# Shaping a minibinder against a HIT domain-containing protein

The target, a HIT domain-containing protein: MQGDTIFGKIVRGEIPTDFVYQDDLCVCIKDINPQAPVHLLVIPRKPIARLVDASPEDQALLGHLMLKAGEIARSAGCGDAFRLVINNGEQAGQTVFHLHLHILGNKVYTESGLGM

The starting design, a minibinder of 70 residues: SLKVLKVFLKHFKKAKKAKFKKEFRKAFSKLYKAVEKEMKKEGLSFKERKKVYELLMVSYYAGRAALPEQ

Backbone model:
């Protein structure tokens, strides 16, 4: 059933969670296993399982997520340099099937470290 | 898997000793890594791993909610 993931429960308020940011379309929380000094998750309230499961009707929502990710990164002190990552599917490391964008900041990245 | 659960419980007991949210988050990061290592060692199916990740996330947010920021 869609919406029964942990992220579904968080966005519906069923699990008490501190939001770094929230609006009518999305929330932002800290990752429990940070891979960078700033590691945040931007999560749409709509329970889209994977990026590839989004439809054309989701275009405005996805645009909103991208814009908010930049604003949130700036507020977290890494607006000049951050990496935005979406893991799509199990083999790309997705473990919760509710779309979420990783903000990774305050870590120096290079092209050679793209997958690390 | 019973081995994965044992690893979880051992580290979760340590994480529950935290007095503040920041300490809990750091301790839980170690728990998360230990559980992931054990899941790979045990070769859990996708469905089994999904349940373990759900346990980790629920336990994190529930455990943290009871603690002050500082």
């Amino acid at each position: 059933m869609q919406g029964d993931t942990i992220f579904g429960k968080i966005v519906r308020g069923e699990i008490p969670t501190d939001f770094v940011y929230q609006d009518d379309l999305c929330v932002c929380i800290k990752d429990i296993n940070p891979q960078a000094p700033v590691h945040l998750l931007v999560i749409p309230r709509k329970p889209i399982a994977r990026l590839v499961d989004a439809s054309p009707e989701d275009q405005a929502l996805l645009g909103h997520l991208m814009l908010k990710a930049g604003e949130i990164a700036r507020s977290a002190g890494c607006g000049d340099a951050f990496r935005l990552v979406i893991n799509n599917g199990e083999q790309a490391g997705q473990t919760v099937f509710h779309l979420h964008l990783h903000i990774l900041g305050n870590k120096v990245y290079t092209e050679s470290g793209l997958g690390m | 898997s019973l081995k994965v659960l044992k690893v979880f419980l051992k580290h979760f007991k340590k994480a529950k000793k935290a007095k503040f949210k920041k300490e809990f988050r750091k301790a839980f990061s170690k728990l998360y890594k230990a559980v992931e290592k054990e899941m790979k060692k045990e070769g859990l199916s996708f469905k089994e791993r999904k349940k373990v990740y759900e346990l980790l996330m629920v336990s994190y947010y529930a455990g943290r909610a009871a603690l002050p920021e500082q």

The site on the target mixes nonpolar and charged surface. A helix presents I6, F7, K9 and I10, followed by a loop carrying I15, P16, T17 and D18. Strand residues I29 and K30 lead into a loop with D31, I32 and N33, while E90, T95, V96 and F97 supply further loop surface.

Every structure and outcome here is computed, with verdicts resting on predicted interfaces and no measured affinities. Each variant makes substitutions in the working design, the best binder so far, and is compared with it.

## 1. R64->H

The starting design has no reliable placement on the target, so what happens when R64, in its third helix, becomes histidine? Computed binding goes up sharply, and this variant becomes the working design. H64 hydrogen-bonds to target D18. A compact ring may present its donor to the carboxylate more precisely than long, flexible arginine can.

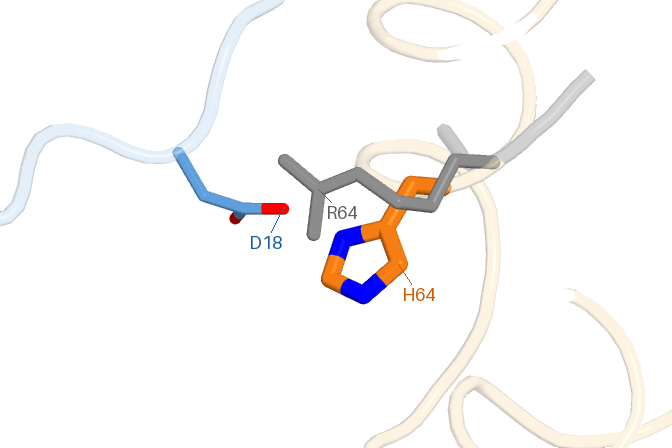
R64->H beside target D18, with the old side chain gray, the new one orange and target residues blue. These views use one predicted model apiece and draw its polar contacts as dashes; the text follows the consensus of the predictions, so the two can differ.

## 2. V58->K

Binder V58, in helix 3, rests against target I6. How does lysine fare there? Predicted affinity is far lower, so valine stays. The model no longer settles on a binding position, possibly because a charge is costly beside the nonpolar isoleucine.

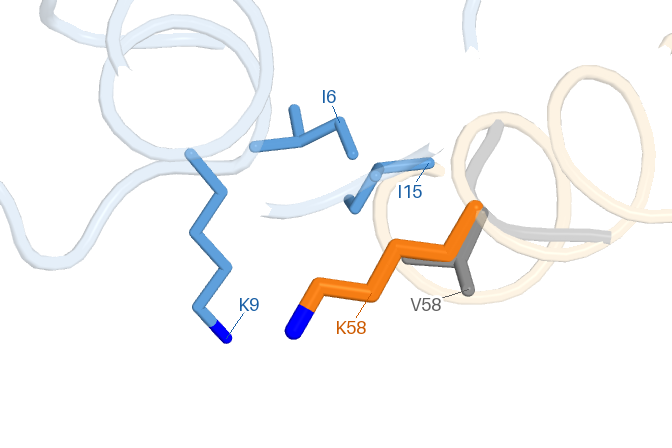
V58->K laid onto the earlier design's pose, with target I6, K9 and I15.

## 3. M57->N + A62->M

In helix 3, binder M57 lies against target I6 and V96, while binder A62 grazes target I15 and P16. What follows from asparagine at 57 and methionine at 62? The pair is predicted to diminish binding greatly and is dropped.

N57 keeps target I6 but loses V96, and M62 leans on target I15. The hydrogen bonds from binder Y61 and H64 to the target also disappear. Lost nonpolar packing at 57 is a plausible cause, though the substitutions are not separated here.

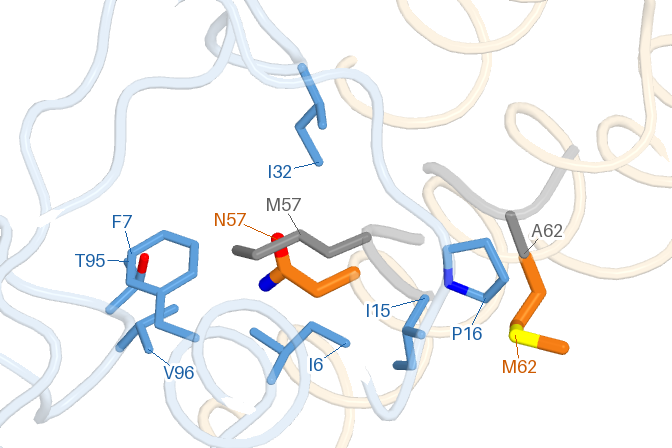
M57->N + A62->M among target I6, F7, I15, P16 and V96.

## 4. Y61->K

Binder Y61 reaches from helix 3 to target I10, T17, I29 and I32, and hydrogen-bonds to the backbone of target K30. What does lysine do in its place? Computed binding goes down steeply, and tyrosine is retained. No dependable complex emerges. Lysine can donate a hydrogen bond, but it probably cannot replace a broad ring among these largely nonpolar neighbors.

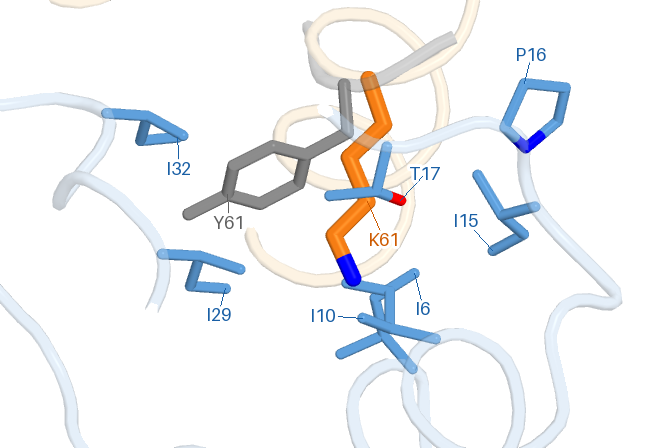
Y61->K superimposed on the earlier pose, with target I10, T17, I29 and I32.

## 5. K21->I + F28->I + Y60->F

In helix 2, binder K21 forms a salt bridge with target D18, and binder F28 brushes target I32, which Y60 of helix 3 also contacts. What if the first two become isoleucine and the third phenylalanine? Predicted affinity is much lower, and the working design stands. The binder's placement becomes uncertain. Removing the salt bridge could matter, but so could losing the ring or the hydroxyl.

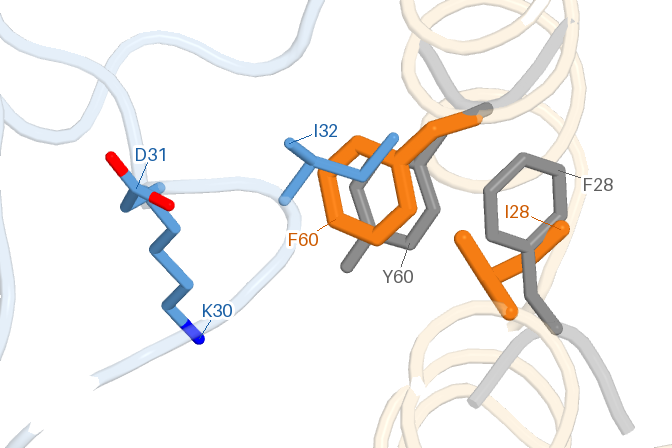
Y60->F + F28->I near target K30, D31 and I32.

## 6. F46->E + K50->A

Early in helix 3, binder F46 sits against target E90, T95 and F97, and binder K50 also meets target F97. Which way do glutamate and alanine move the prediction? Computed binding goes up, and both substitutions are carried forward.

The local contacts do not explain it: E46 sits near the like charge of target E90, and A50 makes no lasting contact. Elsewhere, binder E54 gains a salt bridge with target K9. Perhaps removing K50, a helical turn away, frees E54 for that pairing, but neither substitution is tested alone.

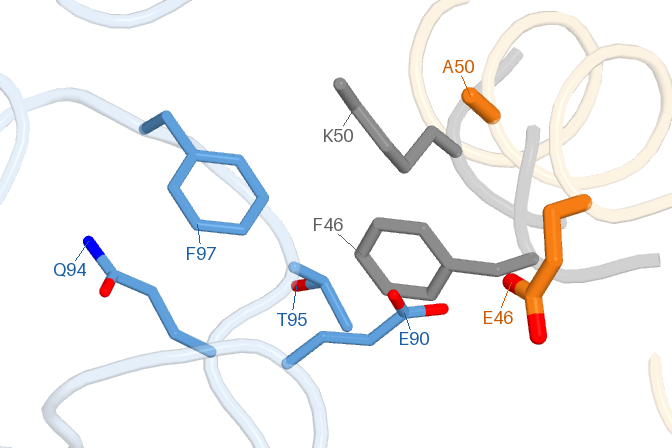
F46->E + K50->A facing target E90, Q94, T95 and F97.

## 7. A62->V

Binder A62 only skims target I15 and P16. Does valine make a difference? Predicted affinity is about the same, so alanine remains for now. V62 touches the same residues just as lightly, suggesting room for a small branched side chain but little reward for it.

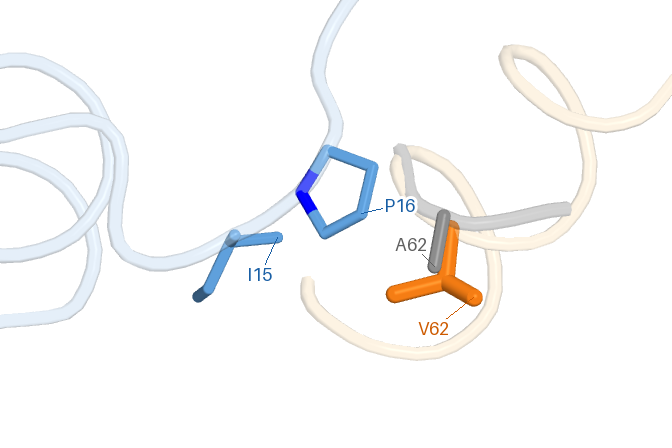
A62->V next to target I15 and P16.

## 8. A62->W

What about tryptophan in place of that alanine, at the edge of target I15 and P16? This substitution is predicted to diminish binding severely and is not kept.

W62 presses on target P16, and new contacts appear elsewhere. However, binder K21 loses its salt bridge to target D18, and binder Y61 loses both target I29 and its bond to the K30 backbone. The bulky ring probably shifts the binder away from these partners.

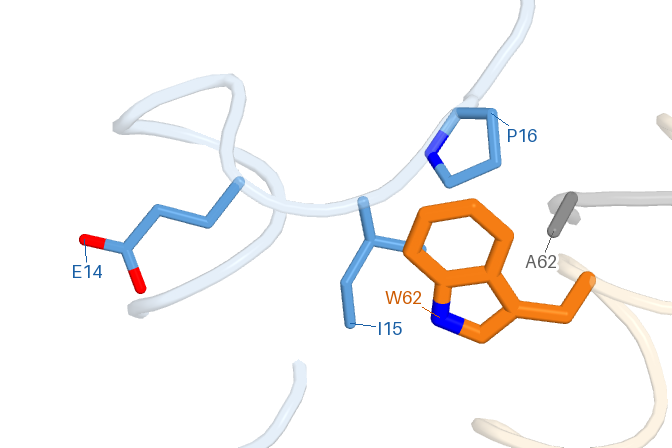
A62->W with target E14, I15 and P16.

## 9. M57->Q

Glutamine is close to methionine in length, so how does it serve at binder 57, against target I6 and V96? Computed binding goes down a long way, and methionine stays.

Q57 holds target I6 but gives up V96, while binder H64 and A65 lose contacts with target T17 and D18. This variant isolates position 57 and suggests that a polar amide is a poor match for the nonpolar patch.

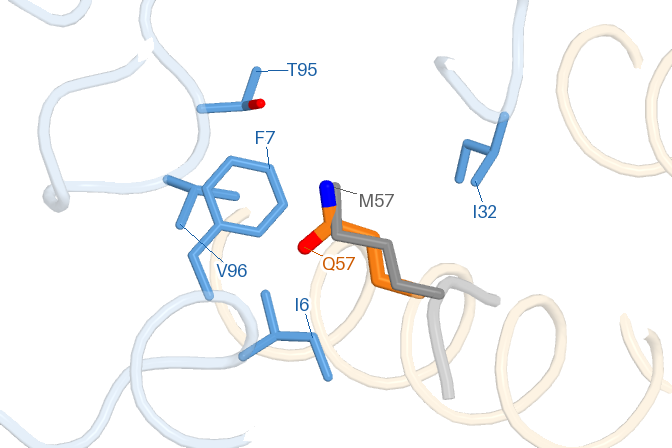
M57->Q amid target I6, F7, I32, T95 and V96.

## 10. F20->N + E46->F + A62->V

Binder F20 lies in a loop without persistent target contact, binder E46 is near target E90, and binder A62 grazes target I15 and P16. What comes of asparagine, phenylalanine and valine, respectively? Predicted affinity is lower, and the variant is set aside.

F46 meets target E90 and F97, and V62 meets target P16, but binder H64 and A65 lose contacts with target T17 and D18. F20 might support the binder's own fold, although this combination cannot establish that.

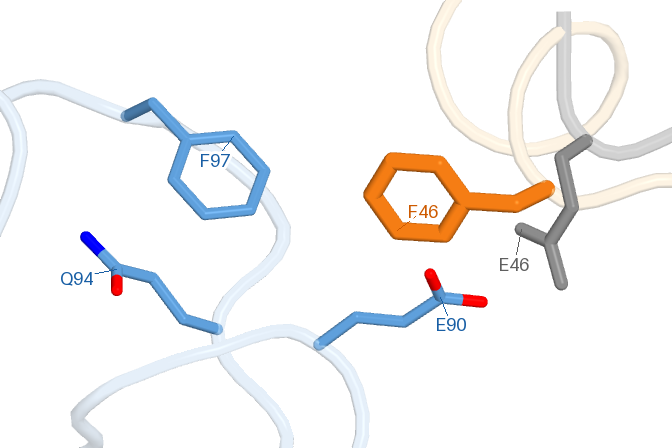
E46->F opposite target E90, Q94 and F97.

## 11. E46->K + M57->I + Y60->R

Along helix 3, E46 neighbors target E90, M57 covers target I6 and V96, and Y60 lies on target I32. How do lysine, isoleucine and arginine compare? Computed binding goes down heavily, and none is adopted. The model finds no convincing arrangement. Any attraction between K46 and target E90 may be outweighed by branching at 57 or by charge beside target I32.

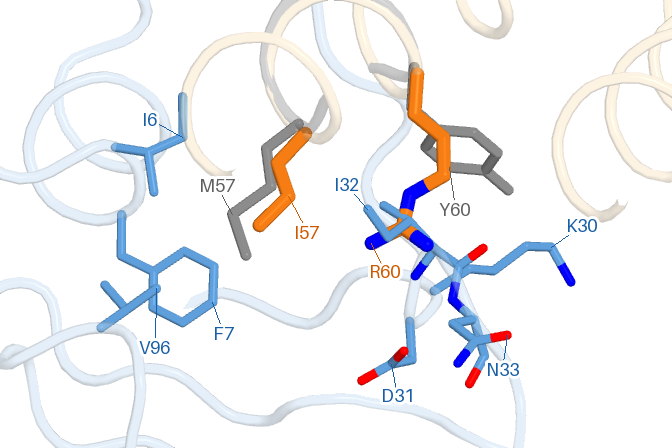
M57->I + Y60->R laid onto the earlier pose, with target I6, F7, I32 and V96.

## 12. V52->T + M57->E + Y60->F

In the same helix, V52 has no regular target partner, M57 contacts target I6 and V96, and Y60 contacts target I32. What do threonine, glutamate and phenylalanine bring? Predicted affinity is far lower, leaving the working design unchanged.

T52 stays out of the interface, F60 keeps target I32, and E57 touches target I6 and I32 but not V96. Helix 2 even gains contacts. A carboxylate among nonpolar residues is the likeliest liability, in keeping with the glutamine result, though it is not isolated.

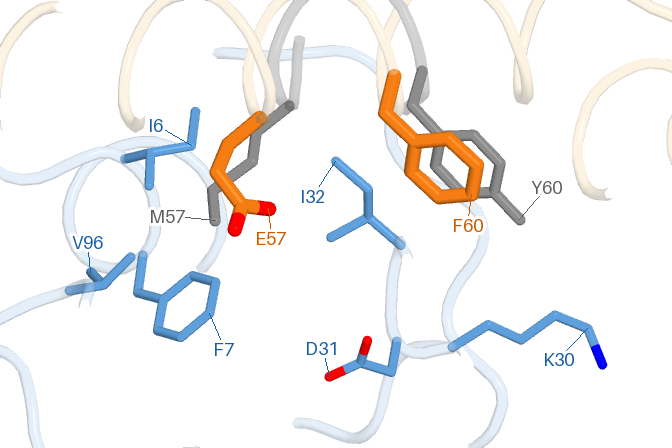
M57->E + Y60->F beside target I6, F7, I32 and V96.

## 13. K21->Y + Y60->F

Binder K21 pairs with target D18, and binder Y60 rests on target I32. What happens with tyrosine at 21 and phenylalanine at 60? Together they are predicted to diminish binding greatly, and both are discarded.

Y21 lies against target K30, and F60 against target D31 and I32. Target D18 loses its salt bridge as well as its contacts with binder H64, which may explain the drop. Still, each variant containing F60 has fared badly, so the missing hydroxyl could contribute.

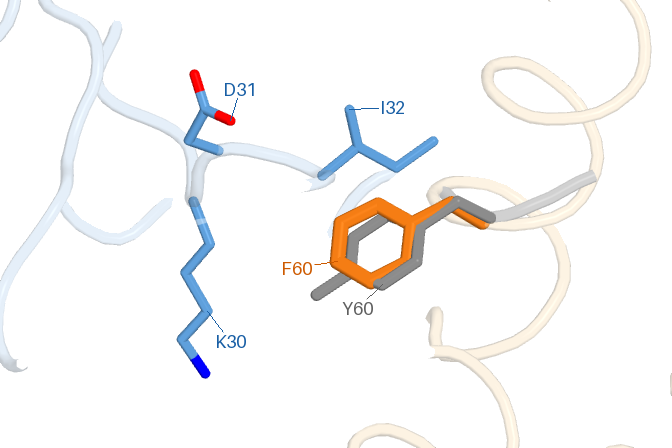
Y60->F alongside target K30, D31 and I32.

## 14. E46->Y + Y61->W + A62->V

Binder E46 faces target E90, binder Y61 nestles among target I10, T17, I29 and I32, and binder A62 skims target I15 and P16. What if all three grow, to tyrosine, tryptophan and valine? Computed binding goes down, so the working design is retained.

Y46 contacts target E90 and F97, and V62 contacts target P16. W61 keeps much of tyrosine's packing and reaches target D18, but lacks target I10 and the backbone hydrogen bond. Binder K21 and H64 both lose target D18, perhaps displaced by the larger ring.

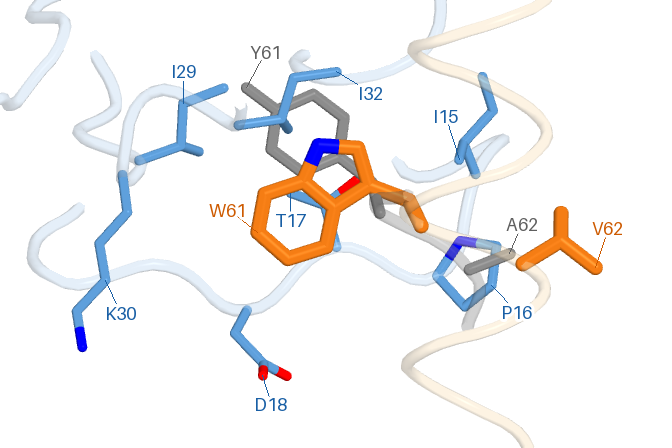
Y61->W + A62->V with target P16, T17, D18, I29 and I32.

## 15. Y32->W

The binder's Y32, in helix 2, lies against the target's I32 and N33. How does tryptophan suit this spot? Predicted affinity is much lower, and tyrosine stays. No trustworthy pose remains to inspect, but the fused rings may be too large for the space.

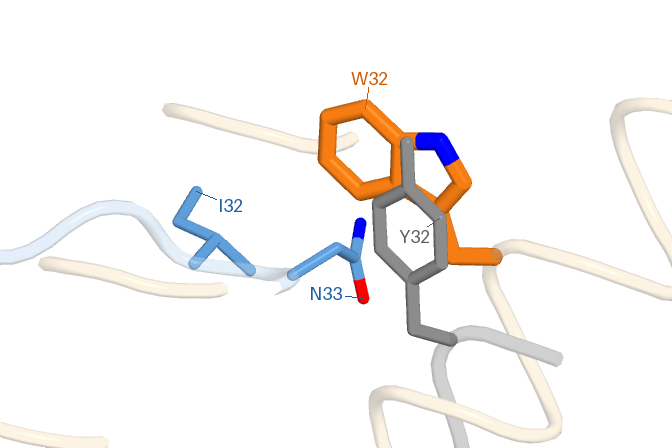
Binder Y32->W near target I32 and N33.

## 16. E36->Q + E46->F + A62->V

Binder E36, in helix 2, has no sustained target contact, binder E46 sits near target E90, and binder A62 brushes target I15 and P16. Where do glutamine, phenylalanine and valine lead? The combination is predicted to boost binding and becomes the working design.

F46 spreads over target E90, T95 and F97, while Q36 remains off the interface and V62 stays peripheral. Binder F28 gains packing on target I32, as does binder Y53 on target T95. Trading charge repulsion for aromatic packing plausibly helps. Yet variant 10 shares the substitutions at 46 and 62 and fares worse, so position 20, position 36 or both appear to matter indirectly.

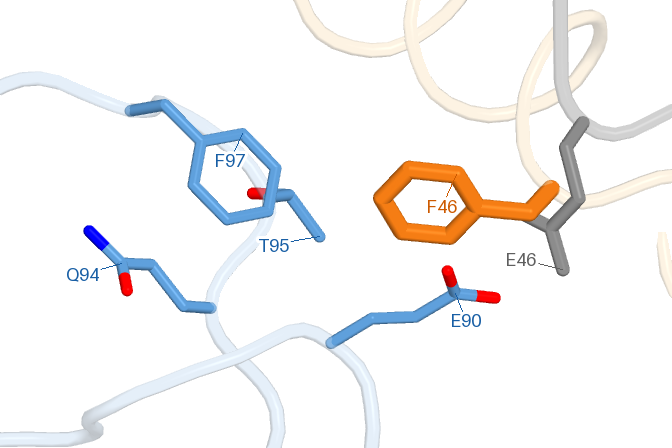
E46->F with target E90, Q94, T95 and F97.

## 17. V58->W

Binder V58 now makes only glancing contact with target I6 and I15. What does tryptophan change? Computed binding holds about level, and valine is kept. W58 lies across target I6, K9 and I15, so extra contact need not improve a prediction. This tolerance of bulk suggests that lysine's earlier difficulty is its charge.

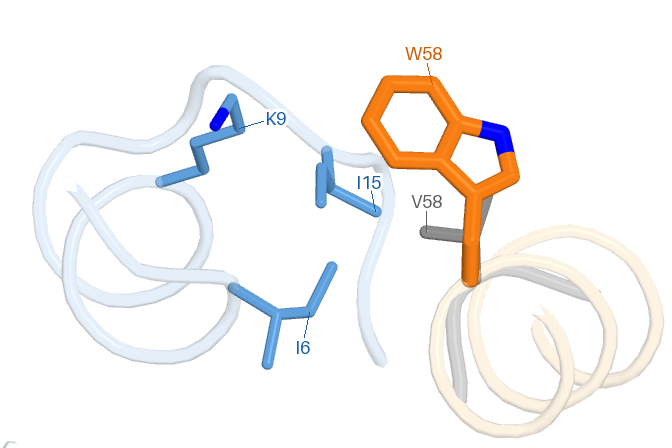
V58->W against target I6, K9 and I15.

## What this target wants

The best design is variant 16, which differs from the start by E36->Q + K50->A + A62->V + R64->H. Its predicted affinity is far higher than the starting design's, and its interface is modelled with confidence.

Its sequence: SLKVLKVFLKHFKKAKKAKFKKEFRKAFSKLYKAVQKEMKKEGLSFKERAKVYELLMVSYYVGHAALPEQ

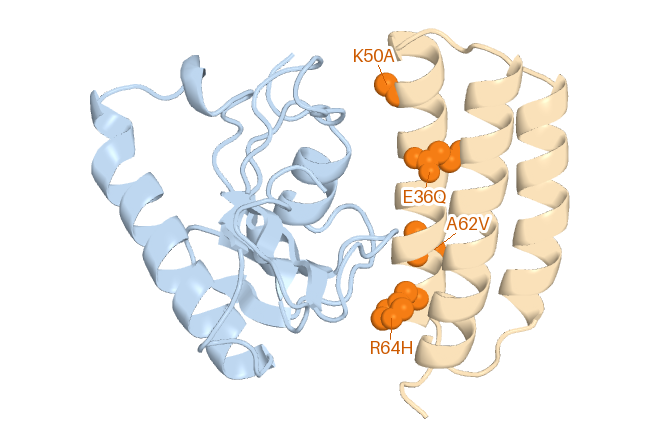
The final complex, with the target pale blue, the binder pale orange and side chains that differ from the start as orange spheres.

The predictions favor an interface carried by helix 3. At its center, they prefer methionine at binder 57 against target I6, F7 and V96, and tyrosine at binder 61, which combines nonpolar packing with a hydrogen bond to the backbone of target K30. Target D18 is the polar anchor, engaged by the binder's H64, K21 and A65 backbone. Histidine at 64 is the only gain traced to a single substitution.

Around this core, the favored design places its aromatic F28, Y32 and Y60 on target I32, and its F46 and Y53 on the loop around target T95. Binder E54 pairs with target K9. Binder position 58 accepts valine or tryptophan, while 62 does best with alanine or valine.

The predictions argue against polar side chains at binder 57, lysine at 58 or 61, tryptophan at 32 or 62, and changes that strip target D18 of its partners, even when they add contacts elsewhere.